# Designing a minibinder for a teleost cytidine deaminase

The binder covers a largely hydrophobic surface on a cytidine deaminase from teleost fish: the helical N-terminal stretch and the edge of a nearby strand.

Target sequence: MLIFTWLVFSAVAAGQVAELVSKCLQARDMAYCPYSRFPVGAAILTSGGTIITGCNVENASYGLTVCAERTAIQRAVAEGHRSFTAIAVTCDIKDSFVGPCGACRQVLMEFGSEWDVYLTKPDGSYKKTSLKELLPLAFSPAHLRADMVVKL

Starting binder, 66 residues: PDFEFSSVKEIMTAQEIARIARKSMESKDKDERRRYLNQIIKLIEDAKFKNENIIEAFDELIEYLQ

The two are predicted to dock like this:
Amino acid sequence: MLIFTWLVFSAVAAGQVAELVSKCLQARDMAYCPYSRFPVGAAILTSGGTIITGCNVENASYGLTVCAERTAIQRAVAEGHRSFTAIAVTCDIKDSFVGPCGACRQVLMEFGSEWDVYLTKPDGSYKKTSLKELLPLAFSPAHLRADMVVKL
Amino acid sequence: PDFEFSSVKEIMTAQEIARIARKSMESKDKDERRRYLNQIIKLIEDAKFKNENIIEAFDELIEYLQ
Repeated sequence: MLIFTWLVFSAVAAGQVAELVSKCLQARDMAYCPYSRFPVGAAILTSGGTIITGCNVENASYGLTVCAERTAIQRAVAEGHRSFTAIAVTCDIKDSFVGPCGACRQVLMEFGSEWDVYLTKPDGSYKKTSLKELLPLAFSPAHLRADMVVKL
Repeated sequence: PDFEFSSVKEIMTAQEIARIARKSMESKDKDERRRYLNQIIKLIEDAKFKNENIIEAFDELIEYLQ
């Protein structure tokens, strides 16, 4: 019974992960991807406990395409969030866990190195990793002495 | 021990098993406890938990509830 009691605590604590992954999968279904037909969803968890979602929004000029992760972060920042603990990412690939592209890893790093990252498949299975594993030795705000924001 | 879940289904199923197990432990009706145990066994079979520590914990639960 003691082992089962610990399992119950773990399952209850994992409920937030289940919600994050589920919202990530729902966000994928909203993607605007007529060119690649490769829908991607993202869900970020703020330090305050809010979940903000995003999906890829493509453009005929391919360089203007915005990935799901950046869509989610831009939305969260516009809503006043600055601190994050986790992100879930999914796409329409059944056989492997696919990480965010390198540019998106750098975008996450702007807001800290302590991201939990959940790589998800369409069936709701996932692999947990971290931003530190995905972008070792990252260039970050700590490497700049951005001492001043001019306040007017 | 590490109880690492690998899917939303595993998490949700584990939570449901916990709810049914509480009902079984609170029940004084032997036939009702047997029905709960059968539900738990079916949920475990359907979820196909991958983590060995989770599987062992549920095996222990089944033996306890018998």

All structures and outcomes here are model predictions, not experimental results. Each trial alters the parent, the best binder so far. Target residues are always identified as such; all others belong to the binder.

## Trial 1

A18, in helix 1, rests against target V8. What is the verdict on A18M?

Prediction: Detrimental. Methionine reaches target F4 and L7 as well as V8, and E4 gains a salt bridge to target K128. However, F3, F5 and A21 lose contact with target S10, L7 and F4, respectively. The longer side chain may crowd out its neighbours.

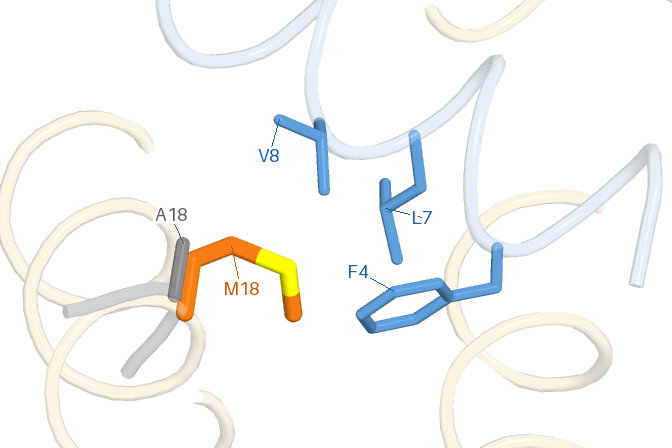
A18M, with the old side chain gray, the new one orange, and target F4, L7 and V8 blue. Only one of the repeated predictions is pictured each time, with dashes for its possible hydrogen bonds; the text goes by what most predictions agree on, which may be fewer bonds.

## Trial 2

Loop residue F5 lies against target L7, S10, A11 and A14 and makes a backbone hydrogen bond to target Y126. True or false: F5M would favor binding.

Prediction: False; it would strongly disfavor binding. The variant cannot be placed reliably on the target. Flexible methionine probably cannot replace the broad, rigid ring.

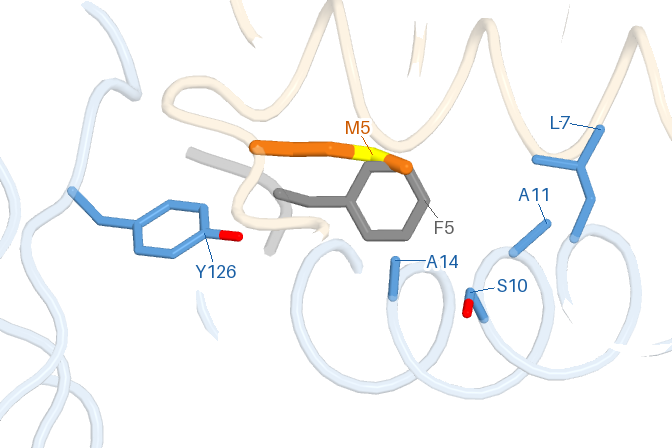
F5M beside target L7, S10, A11, A14 and Y126.

## Trial 3

Loop residue S6 pairs backbone to backbone with target Y126, while A57 in helix 3 touches target L7. Is binding impaired by S6Q with A57G?

Prediction: Not at all; it is enhanced, and both substitutions carry forward. Q6 keeps the backbone bond, and G57 only grazes target I3, F4 and L7. E60 gains contact with target L2 and a hydrogen bond to the backbone of target I3. M25 shifts from target M1 to target F4, while F5 loses target L7 and A21 loses target F4. Removing a methyl group may let helix 3 settle closer, though this trial cannot separate the substitutions.

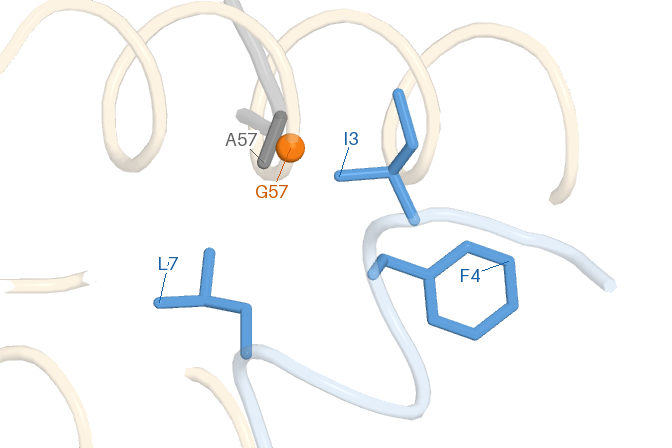
A57G beside target I3, F4 and L7.

## Trial 4

A21, in helix 1, now has no steady contact with the target. Is the A21G variant worse at binding than the parent?

Prediction: No, it is better and becomes the parent. Glycine makes no lasting contact either, but F5 regains target L7, F58 meets target F4, and E60 bonds to the backbone of target M1. M25 loses target F4, and E60 stops packing against target L2 and F4. The benefit seems indirect, perhaps from a small shift in fit.

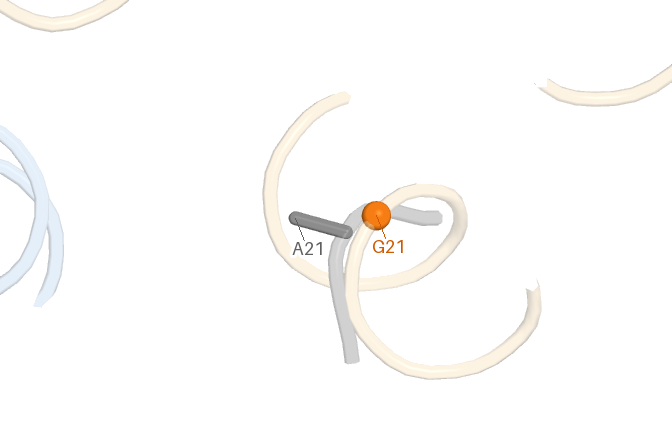
A21G, with no target residue close enough to draw.

## Trial 5

E45, in helix 2, makes no persistent target contact. What is the verdict on E45R?

Prediction: Strongly detrimental. Arginine does not engage the target either, yet E56, F58 and E60 lose their packing against target I3, F4 and M1, respectively. Reversing the charge might disturb how the binder's helices sit together.

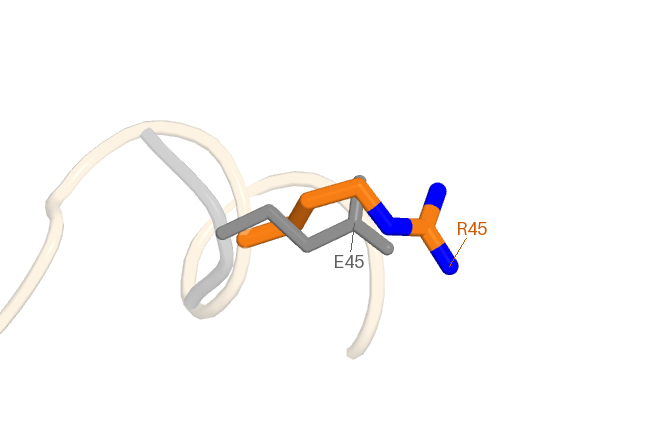
E45R, with no target residue within drawing range.

## Trial 6

M12, in helix 1, has no steady partner on the target. True or false: M12E would favor binding.

Prediction: False; binding would be much weaker. Glutamate finds no partner either, and the contacts do not explain the result.

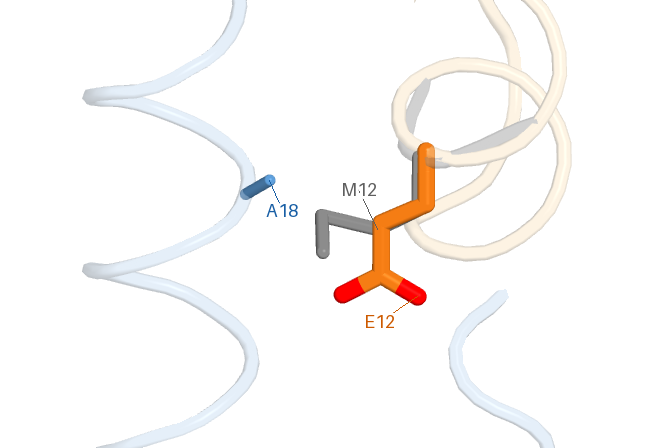
M12E near target A18.

## Trial 7

F5 covers target L7, S10, A11 and A14. E60, in helix 3, hydrogen-bonds to the backbone of target M1 through F4. Is binding impaired by F5H with E60Q?

Prediction: Yes, severely. No dependable bound arrangement emerges. Histidine is more polar than phenylalanine, and glutamine lacks the negative charge that suits the start of a helix. Either change could be responsible.

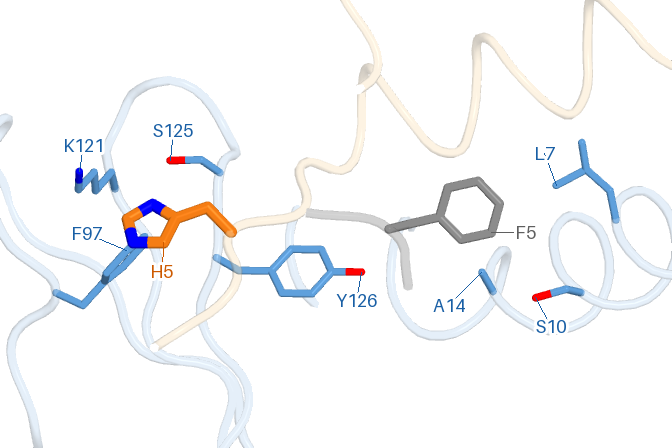
F5H laid onto the parent's pose, with target L7, S10, A14 and Y126 among the residues drawn.

## Trial 8

Q15, in helix 1, touches target A11 and hydrogen-bonds to its backbone; loop residue K48 has no steady contact. Is the variant with Q15L and K48G worse at binding than the parent?

Prediction: No, they are comparable, and the parent stays. L15 gives up the hydrogen bond but lies against target A11 and V12, while G48 remains unengaged. Added hydrophobic contact may offset the lost bond.

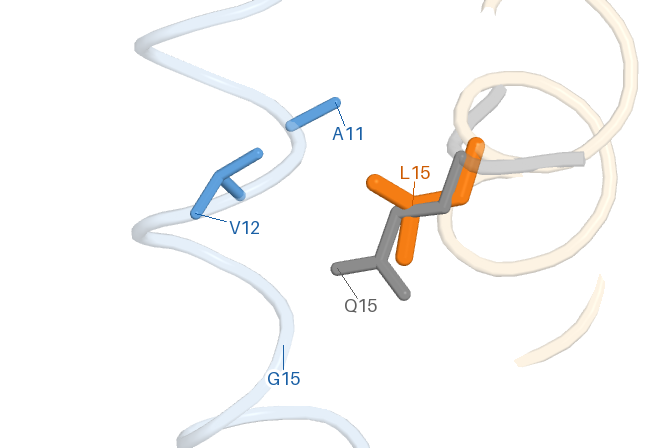
Q15L beside target A11, V12 and G15.

## Trial 9

G57 skims target I3, F4 and L7, and its neighbour F58 presses against target F4 and L7. What is the verdict on G57A with F58H?

Prediction: Highly detrimental. A57 touches target I3, but H58 holds no steady contact. New contacts from I11, I40 and L61 to target V17, F4 and M1, respectively, do not compensate. Crowding at 57 and polarity at 58 are both plausible causes.

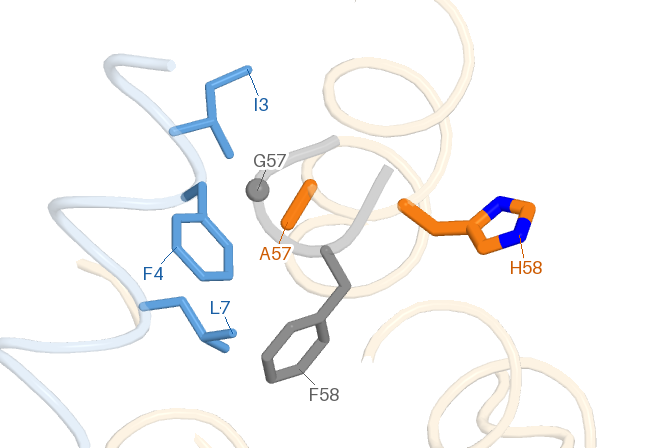
G57A and F58H beside target I3, F4 and L7.

## Trial 10

G57 lies close to target I3, F4 and L7, and E60 bonds to the target's N-terminal backbone. True or false: G57P with E60A would favor binding.

Prediction: False; the pair would greatly disfavor it. The binder's placement becomes uncertain. Proline may distort helix 3, and alanine cannot make glutamate's side-chain hydrogen bonds, but their separate costs are unknown.

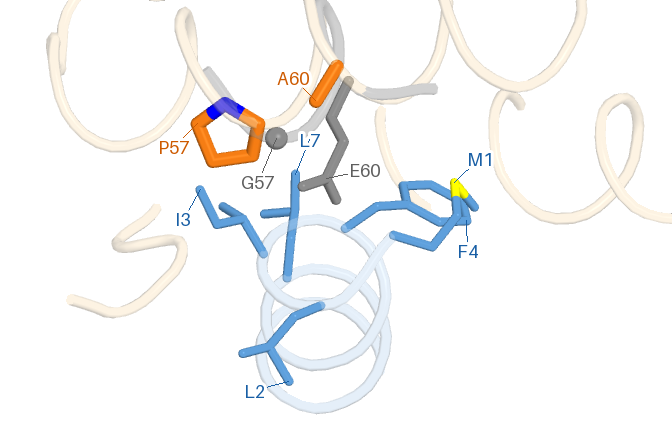
G57P and E60A laid onto the parent's pose, beside target M1, L2, I3, F4 and L7.

## Trial 11

M12 lacks a steady contact, whereas F58 meets target F4 and L7. Is binding impaired by M12D with F58L?

Prediction: Yes, greatly. D12 brushes target A18, and L58 keeps only target L7. M25 picks up target F4, but F5 loses target L7, E56 loses target I3, and E60 loses its bond to target M1. The missing ring may matter, although trial 6 suggests that an acid at 12 could do the damage alone.

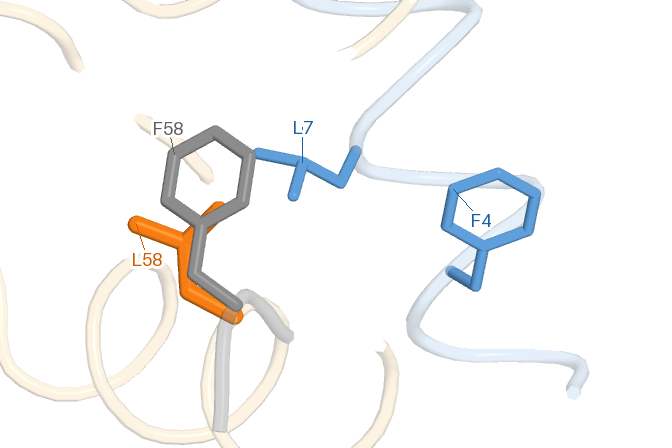
F58L beside target F4 and L7.

## Trial 12

G57 makes only glancing contact with target I3, F4 and L7. Is a variant with G57A alone worse at binding than the parent?

Prediction: Yes, far worse. Alanine touches target L7, but E56 loses target I3, and E60 loses its bonds to the backbone of target L2 and I3. Even a methyl group seems to hold helix 3 away, which points to glycine as the likely source of the gain in trial 3.

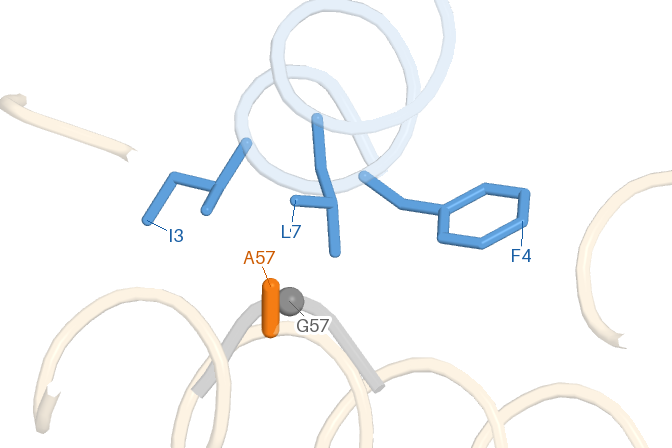
G57A beside target I3, F4 and L7.

## Trial 13

Q15 bonds to the backbone of target A11, and L61 in helix 3 rests on target F4. What is the verdict on Q15F with L61F?

Prediction: Strongly detrimental. F15 spreads over target A11, V12 and G15 without the hydrogen bond, and F61 keeps target F4. E56 loses target I3, and E60 its bond to target L2. Either ring might push the surfaces apart.

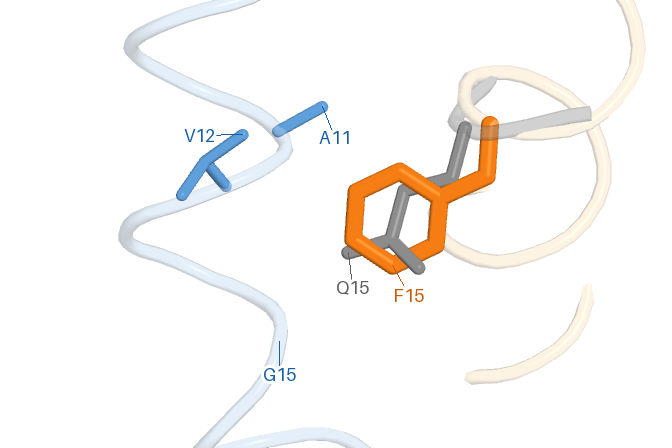
Q15F beside target A11, V12 and G15.

## Trial 14

Loop residue S7 touches target S125, and I54 in helix 3 touches target L7. True or false: S7E with I54M would favor binding.

Prediction: False; binding would suffer badly. No reliable complex is found. Glutamate may disrupt the pairing with the target strand, or methionine may fit less well than branched isoleucine.

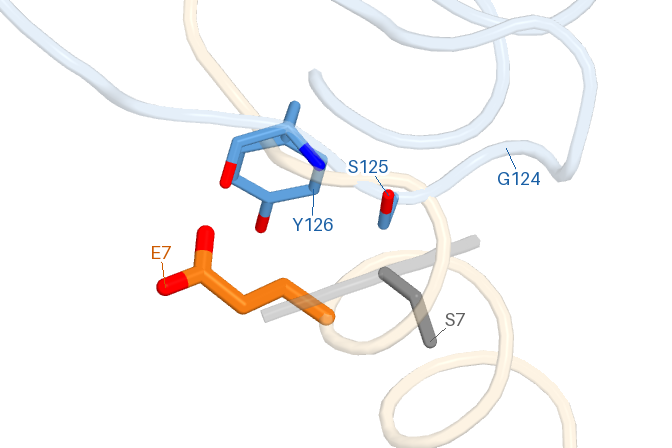
S7E laid onto the parent's pose, beside target G124, S125 and Y126.

## Trial 15

Loop residue F3 nestles among target I3, W6, L7 and S10, and E56 in helix 3 touches target I3. Is binding impaired by F3T with E56I?

Prediction: Yes, sharply. T3 retains only target W6, and I56 disengages. F5 and I54 also lose target L7, and F58 loses target F4. Threonine probably covers too little hydrophobic surface, though E56I may contribute.

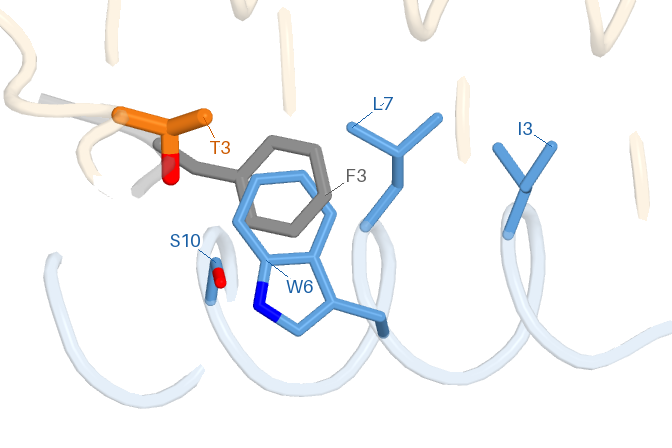
F3T beside target I3, W6, L7 and S10.

## Trial 16

Loop residue N51 has no lasting target contact. Is the N51D variant worse at binding than the parent?

Prediction: Yes, much worse. D51 also stays unengaged, yet F58 loses target F4, and E60 loses its packing against target M1 and its bond to target L2. The new charge may alter the loop that positions helix 3.

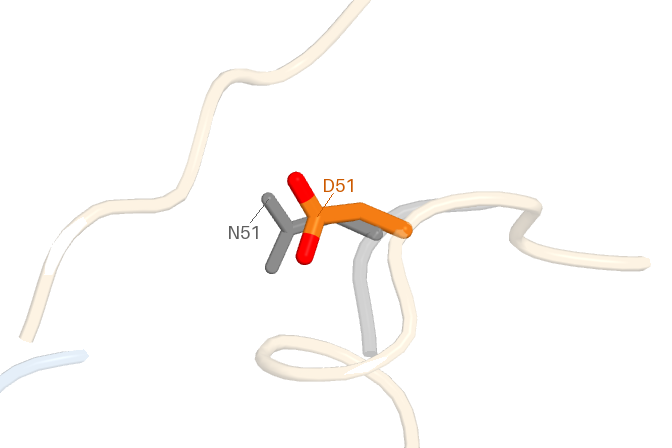
N51D, with no target residue near enough to show.

## What this target wants from a binder

The best design comes from trial 4. It carries S6Q, A21G and A57G and is predicted to bind far better than the start, with a confidently modelled interface.

Final binder: PDFEFQSVKEIMTAQEIARIGRKSMESKDKDERRRYLNQIIKLIEDAKFKNENIIEGFDELIEYLQ

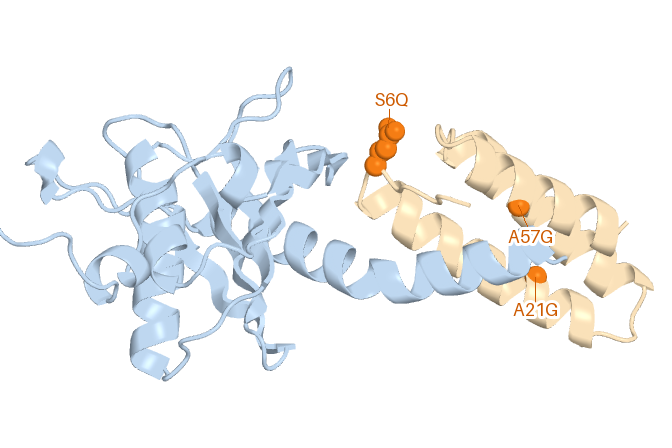
The final complex, with the target pale blue, the binder pale orange, and side chains that differ from the start as orange spheres.

The predictions favor hydrophobic coverage of the target's N-terminal helix by phenylalanines at 3, 5 and 58, supported by V8, I11, I54, L61 and Y64. Among these, only F5 is tested alone. They also favor keeping the backbone bonds from residues 5, 6 and 8 to the target strand, and glutamate at 60, which appears to cap the target helix.

Small residues are favored nearby: alanine at 18 and glycine at 21 and 57. Position 15 appears to accept glutamine or leucine. The predictions argue against added bulk at 18 or 57, removal of the phenylalanine rings, acids at 12, and the charge changes E45R and N51D, even though positions 12, 45 and 51 make no steady contact with the target.